Researcher: The target is a PAS domain-containing protein from Rhodospirillales.

Target sequence: MSERPIPGLEWNWASPETEGVANAEQLASFIEDDRLRRLFAYWREKRQGRPMPSRTDIDPTEIPWALAQIFLVDYAPESGFRYRLAGTEVSSIFGHSNLKGMTLEDILGPEKAAVVAGRWMPLVEQRLLLCMKGMVYLPADRTPIGERLMLPLADAADGPVTGLLGMTVCEWHKGEVAEEVKLSRVKTLSVRMIA

Starting minibinder: MSDDDDDLLEDVLAWLIQLYEDSEDDDPEAAEAALEEFEAAADDPEALKKFFEKLIRVPLSAKKRIADILRRRPDIRKVFLEFVRER

The predicted pose of the binder on its target:
Amino acid sequence: MSERPIPGLEWNWASPETEGVANAEQLASFIEDDRLRRLFAYWREKRQGRPMPSRTDIDPTEIPWALAQIFLVDYAPESGFRYRLAGTEVSSIFGHSNLKGMTLEDILGPEKAAVVAGRWMPLVEQRLLLCMKGMVYLPADRTPIGERLMLPLADAADGPVTGLLGMTVCEWHKGEVAEEVKLSRVKTLSVRMIA
Amino acid sequence: MSDDDDDLLEDVLAWLIQLYEDSEDDDPEAAEAALEEFEAAADDPEALKKFFEKLIRVPLSAKKRIADILRRRPDIRKVFLEFVRER
């Protein structure tokens, strides 16, 4: 009798230690993709002196270059995470035409949903930005190596995090990919540390 | 209109509508005023682009109507896509 790992959770399972950075410039220097840097700069601009912007501060006509690859999840304590919106590339990766209203459990099943929710909860509880590099989706016949940026949103200036705005970019590699490239490398930044 | 234009239009419109979909849009006077402003700008590309700068603050019911017009009117849609690509 032994417990078997669930296939496809290993890339989430062995995540390297998460490191908190000291300022926005350190987070930006970790981000390699220009589109993610642009989204980070956009989110910073929308803060307007608050710890983070609200959902309704996001103007899709200002970021057309991002829309196919971004997603927005709502968070509430009673209901957990629920997709409000996902770009067409995001929805397609999960095999849906539309993610609106779906929970992580609806998309991933209960075990994978718990892993993902566990990784997202610190962003809510500690008001963190996150950039992750490594294997950004579950592999299939190709391995998706890239970056994910996740940015908190709040309805009220001194209120709790009520949403996460994310963007994932990746390349799909055929064949063998080195294990160190697939390992998650994660940096976080507290909204309190942004000037 | 190219396939890339169709994809961009639908991405922008989906986000424009769905970001606000659970919000109450309970100001019919503001919605009607926004639609009147939009209609008054319809033949002037510069006026249209100035209106589009404020589009996220337009009540949801008016946003939905404007989205329908953008889908049906190639002349106005062209100005909208120019505005979006210039941002």

All structures and binding effects here are inferred by computation, not measured.

What does L16A+R87K do?

Modeller: Predicted affinity decreases sharply. Binder Arg87 has a hydrogen bond to target Thr61 and a salt bridge to Glu62, while lysine only touches Thr61. Binder position 16 grazes target Pro60 either way. The lost polar contacts may matter, but either mutation could be responsible.

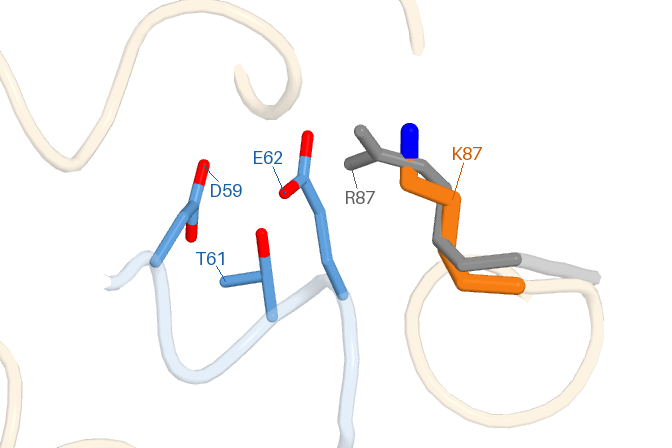
R87K beside target Asp59, Thr61 and Glu62, with the old side chain gray, the new one orange and target residues blue. Throughout, dashed lines are the polar contacts of just the one model drawn; the text goes by what most predictions agree on, which may be fewer bonds.

Researcher: And I56F?

Modeller: Predicted affinity is essentially unchanged. In the binder's third helix, the ring rests against target Asp59 just as isoleucine does. The starting design remains our template.

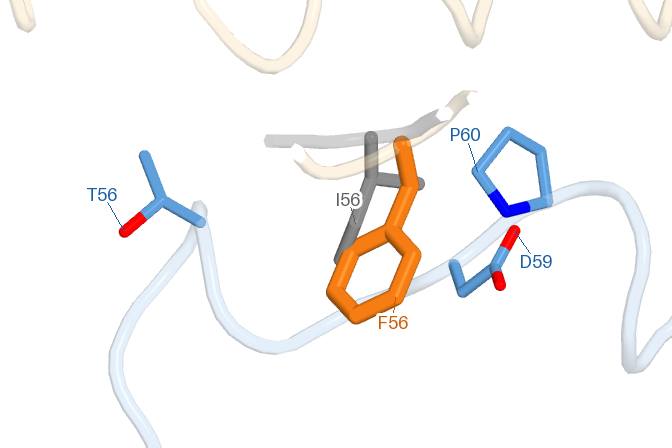
I56F with target Thr56, Asp59 and Pro60.

Researcher: What about I56L+R87M?

Modeller: This mutant shows a large decrease in predicted affinity. Leucine preserves the contact with target Asp59. Methionine still lies against target Thr61 and Glu62, but forms neither the hydrogen bond nor the salt bridge. Two mutants now point toward arginine being useful, though neither isolates it.

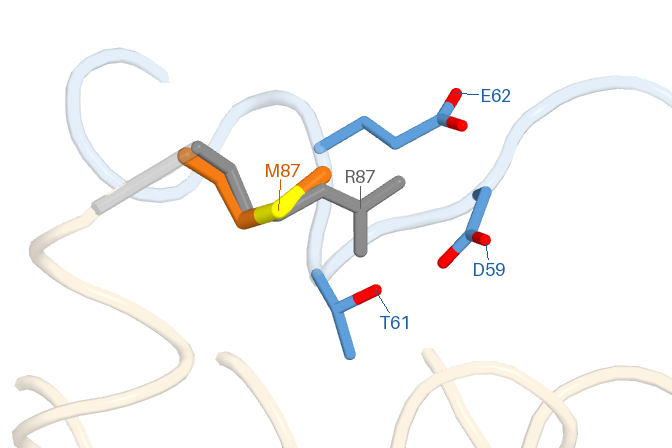
R87M with target Asp59, Thr61 and Glu62.

Researcher: How does S23H fare?

Modeller: There is no real change in predicted affinity. The serine, in a binder loop, only brushes target Arg55, and histidine finds no lasting contact.

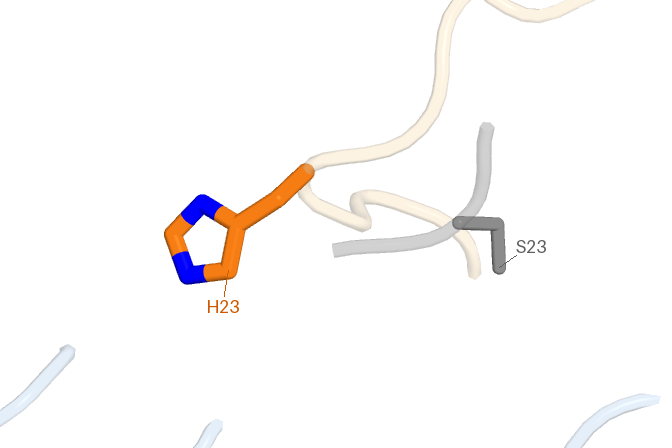
S23H, with the old binder overlaid on the new pose and no target residue near enough to draw.

Researcher: What happens with I56F+V84L?

Modeller: Predicted affinity increases, and this becomes the template. Binder Phe56 now spreads along the target from Thr56 to Pro60, while Leu84 keeps valine's contacts with target Thr61 and Pro64. Since I56F alone is neutral, the longer leucine may help seat the ring. Binder Arg87 shifts its hydrogen bond to the backbone of target Thr61 and loses the Glu62 salt bridge, so that bridge appears dispensable.

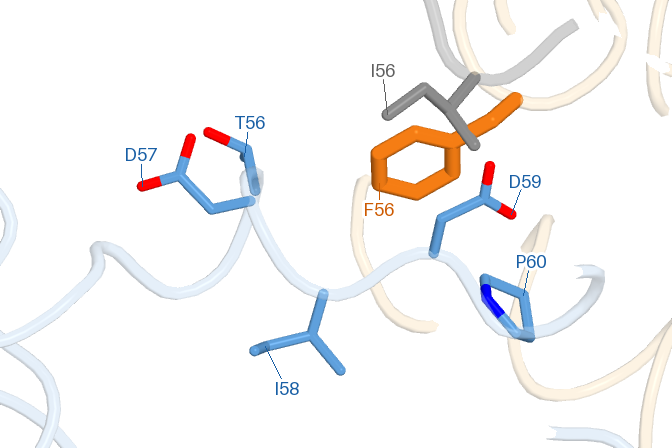
I56F with target Thr56, Asp57, Ile58, Asp59 and Pro60.

Researcher: And D11L+W15L, in the first helix?

Modeller: Predicted affinity decreases steeply. In the template, binder Asp11 hydrogen-bonds to target Thr88, including its backbone, which a leucine side chain cannot do. Binder Trp15 fills a hydrophobic patch and hydrogen-bonds to the backbone of target Ile58. Leu15 retains target Pro60, Leu67 and Leu85 but loses Ile58, Ile70, Leu72 and Leu165. Either loss could be costly.

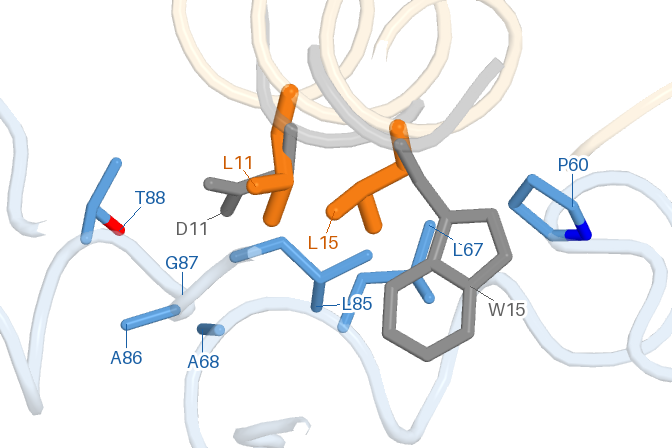
W15L and D11L with target Pro60, Leu67, Ala68, Leu85, Ala86, Gly87 and Thr88.

Researcher: What does D11Y do?

Modeller: By itself it causes a large decrease in predicted affinity. Tyrosine reaches target Ala68 and keeps a hydrogen bond to Thr88, but loses the one to that residue's backbone. Binder Arg87 also loses its bond to target Thr61. Position 11 seems to need a short polar group, with a bulky ring perhaps disturbing the fit.

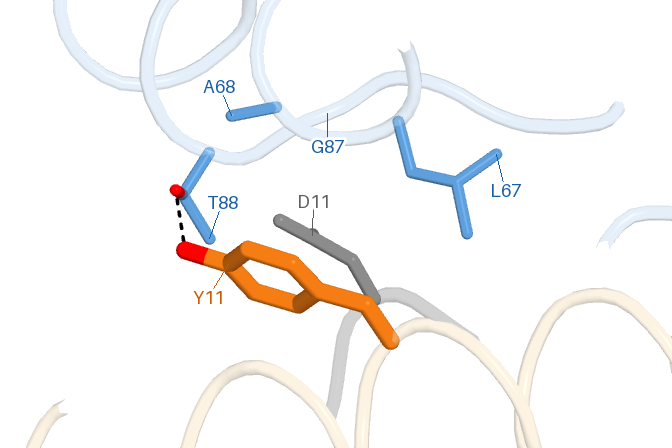
D11Y with target Leu67, Ala68, Gly87 and Thr88.

Researcher: How about Y20G+F56M?

Modeller: Predicted affinity stays about level. Glycine gives up the tyrosine's contact with target Thr56, and methionine touches only Asp59 of the stretch the ring covers. The contacts don't explain why this costs so little, and it argues against Phe56 being essential.

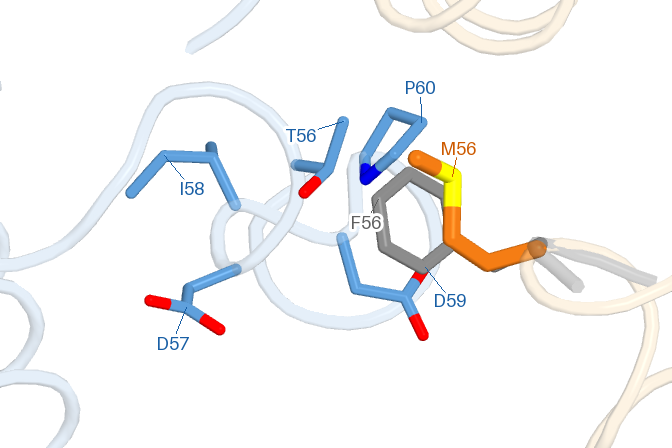
F56M with target Thr56, Asp57, Ile58, Asp59 and Pro60.

Researcher: And D7S+D11N?

Modeller: These leave predicted affinity much the same. Binder position 7 is peripheral with either residue. Asparagine, similar in size to aspartate, preserves both hydrogen bonds to target Thr88, suggesting that geometry matters more than charge at position 11. The template stays.

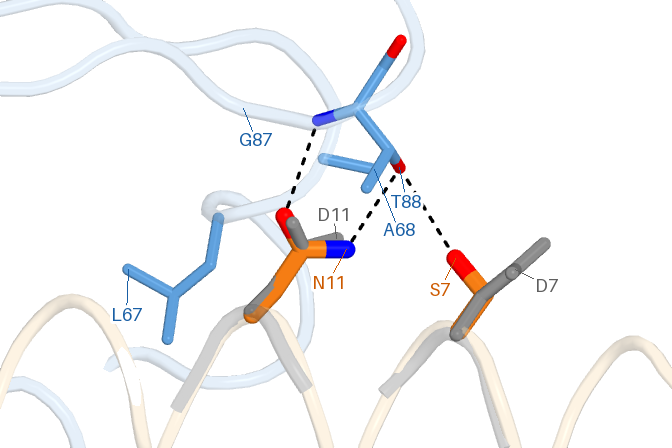
D11N and D7S with target Leu67, Ala68, Gly87 and Thr88.

Researcher: What comes of L19M?

Modeller: No appreciable change in predicted affinity. Methionine adds a contact with target Leu72. The bonds to target Arg55 and Arg84 come from the binder's backbone and survive the swap.

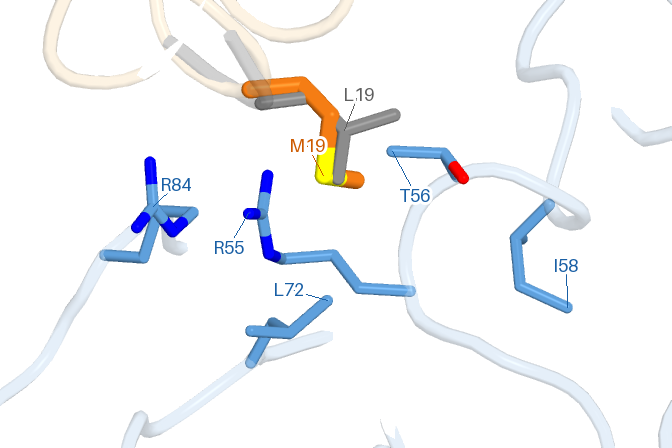
L19M with target Arg55, Thr56, Ile58, Leu72 and Arg84.

Researcher: And Q18A?

Modeller: Predicted affinity increases, so Ala18 joins the template. It gives up glutamine's contact with target Lys100 but keeps Leu85 and the backbone hydrogen bond to Arg84. Nearby, binder Trp15 loses target Leu165 and gains Phe71, Ala86 and a hydrogen bond to the Leu67 backbone. A small, helix-favoring residue may let the helix settle more snugly.

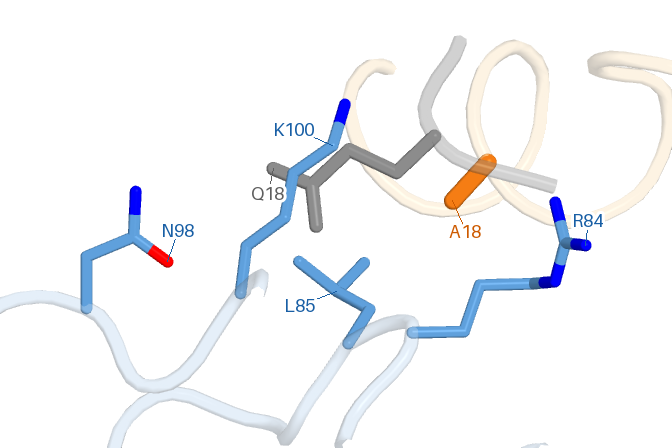
Q18A with target Arg84, Leu85, Asn98 and Lys100.

Researcher: What about L8F+L84V?

Modeller: Predicted affinity holds roughly steady, and neither is kept. Binder position 8 still meets target Pro64, and position 84 still meets Thr61 and Pro64. Leu84 is apparently not indispensable either, at least alongside Phe8.

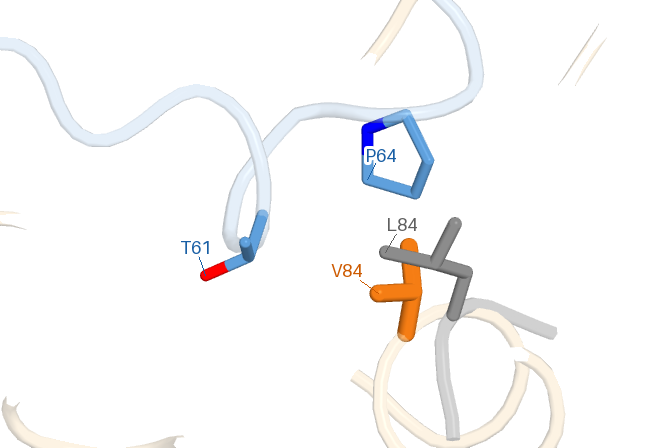
L84V with target Thr61 and Pro64.

Researcher: How does W15F+Y20F do?

Modeller: It increases predicted affinity, and both enter the template. Binder Phe15 loses tryptophan's hydrogen bond and target Phe71 and Leu72, but keeps Pro60, Leu67, Ile70, Leu85 and Ala86, and adds Gly87. Binder Phe20 touches target Thr56 as tyrosine does. Binder Asp7, Asp11 and Leu16 also gain contacts, so the smaller ring may let the helix lie closer, though the credit cannot be divided between the mutations.

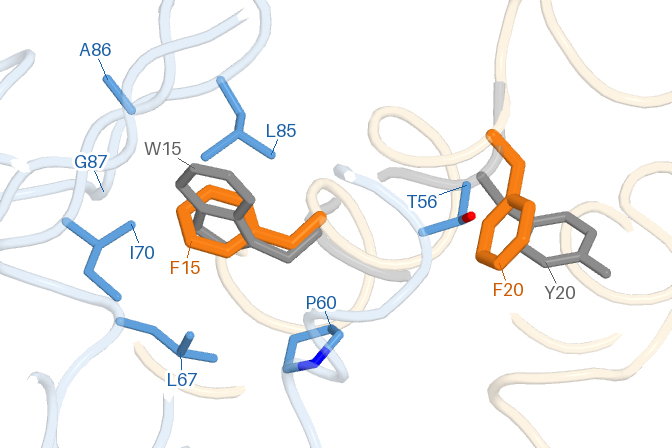
W15F and Y20F with target Thr56, Pro60, Leu67, Ile70, Leu85, Ala86 and Gly87.

Researcher: And L19I?

Modeller: Predicted affinity hardly moves. Isoleucine trades target Leu85 for Thr56, keeping Pro60 and the backbone bond to Arg55. This position seems tolerant of similarly sized hydrophobic residues, and leucine stays.

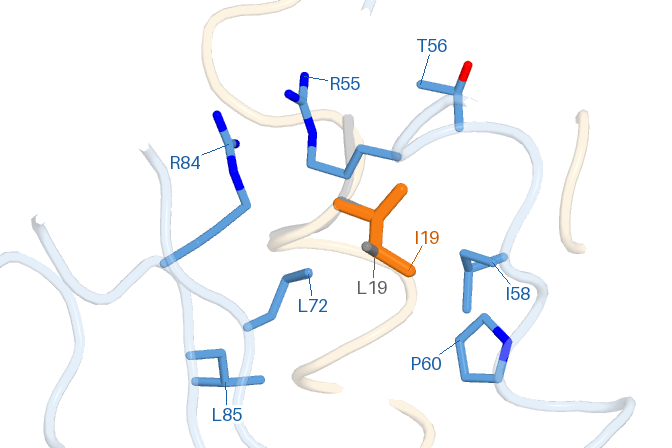
L19I with target Arg55, Thr56, Ile58, Pro60, Leu72, Arg84 and Leu85.

Researcher: What does D7Q+L16F give?

Modeller: A large decrease in predicted affinity. Glutamine loosens aspartate's contact with target Thr88. Phenylalanine meets the same target Pro60 and Thr61 as leucine, but binder Arg87 loses its bond to the Thr61 backbone. The ring may crowd that spot, although D7Q could contribute.

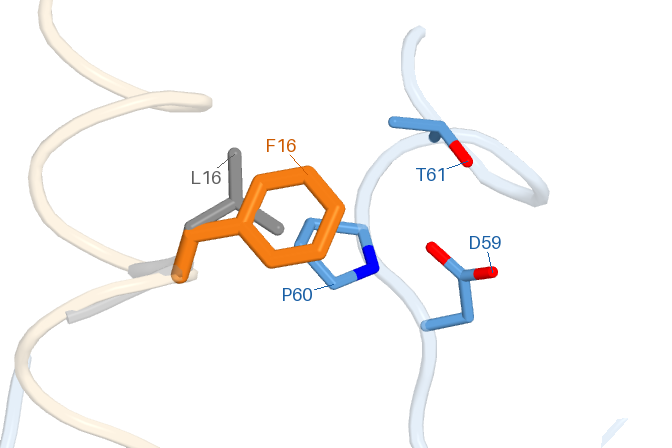
L16F with target Asp59, Pro60 and Thr61.

Researcher: And L8M+F15V?

Modeller: Predicted affinity decreases markedly. Methionine retains leucine's contact with target Pro64, while valine loses the ring's reach to target Ile70, Ala86 and Gly87. Binder Arg87 regains its salt bridge to target Glu62, without rescuing the mutant. As with W15L, an underfilled patch is the likely cause, though both come paired with another mutation.

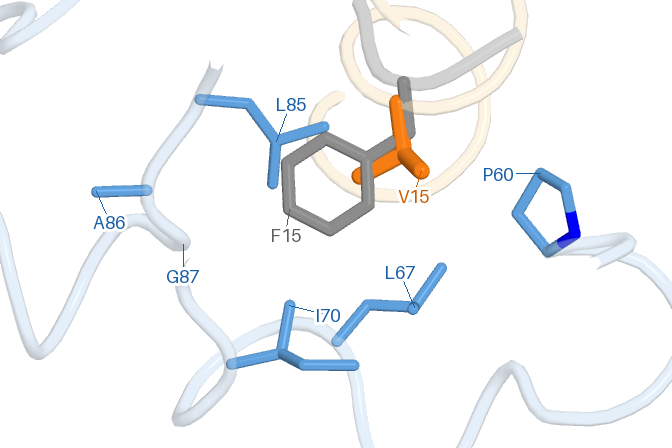
F15V with target Pro60, Leu67, Ile70, Leu85, Ala86 and Gly87.

Researcher: Which design is best overall?

Modeller: The one carrying W15F+Q18A+Y20F+I56F+V84L. Its interface is confidently modelled, and its predicted affinity is far above the starting design's.

Final sequence: MSDDDDDLLEDVLAFLIALFEDSEDDDPEAAEAALEEFEAAADDPEALKKFFEKLFRVPLSAKKRIADILRRRPDIRKVFLEFLRER

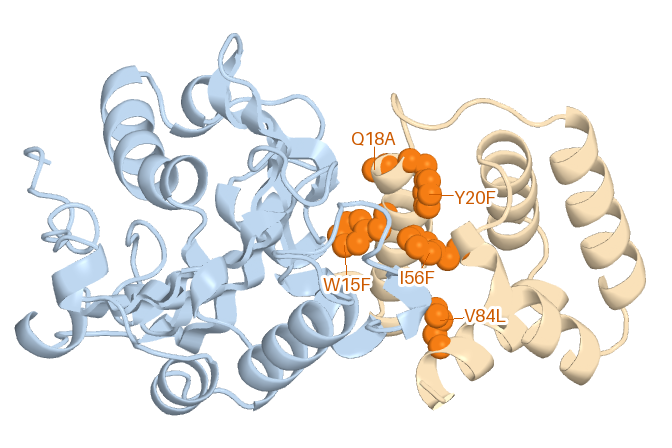
The final complex, with the target pale blue, the binder pale orange and side chains that differ from the start as orange spheres.

Researcher: What does this target want from a binder?

Modeller: The predictions favor a first helix that places an aromatic ring at binder position 15 against target Pro60, Leu67, Ile70 and Leu85. Binder position 11 suits aspartate or asparagine, bonding to target Thr88. Alanine is favored over glutamine at binder position 18, beside backbone bonds from positions 18 and 19 to target Arg84 and Arg55.

Around target Pro60 and Thr61, the predictions support keeping binder Leu16 and Arg87, though neither is varied alone. Binder positions 8, 19, 56 and 84 accept more than one hydrophobic residue, with Phe56 and Leu84 favored as a pair. They argue against tyrosine at position 11 and, from paired mutations only, against leucine there, smaller aliphatic residues at 15, alanine or phenylalanine at 16, and lysine or methionine at 87.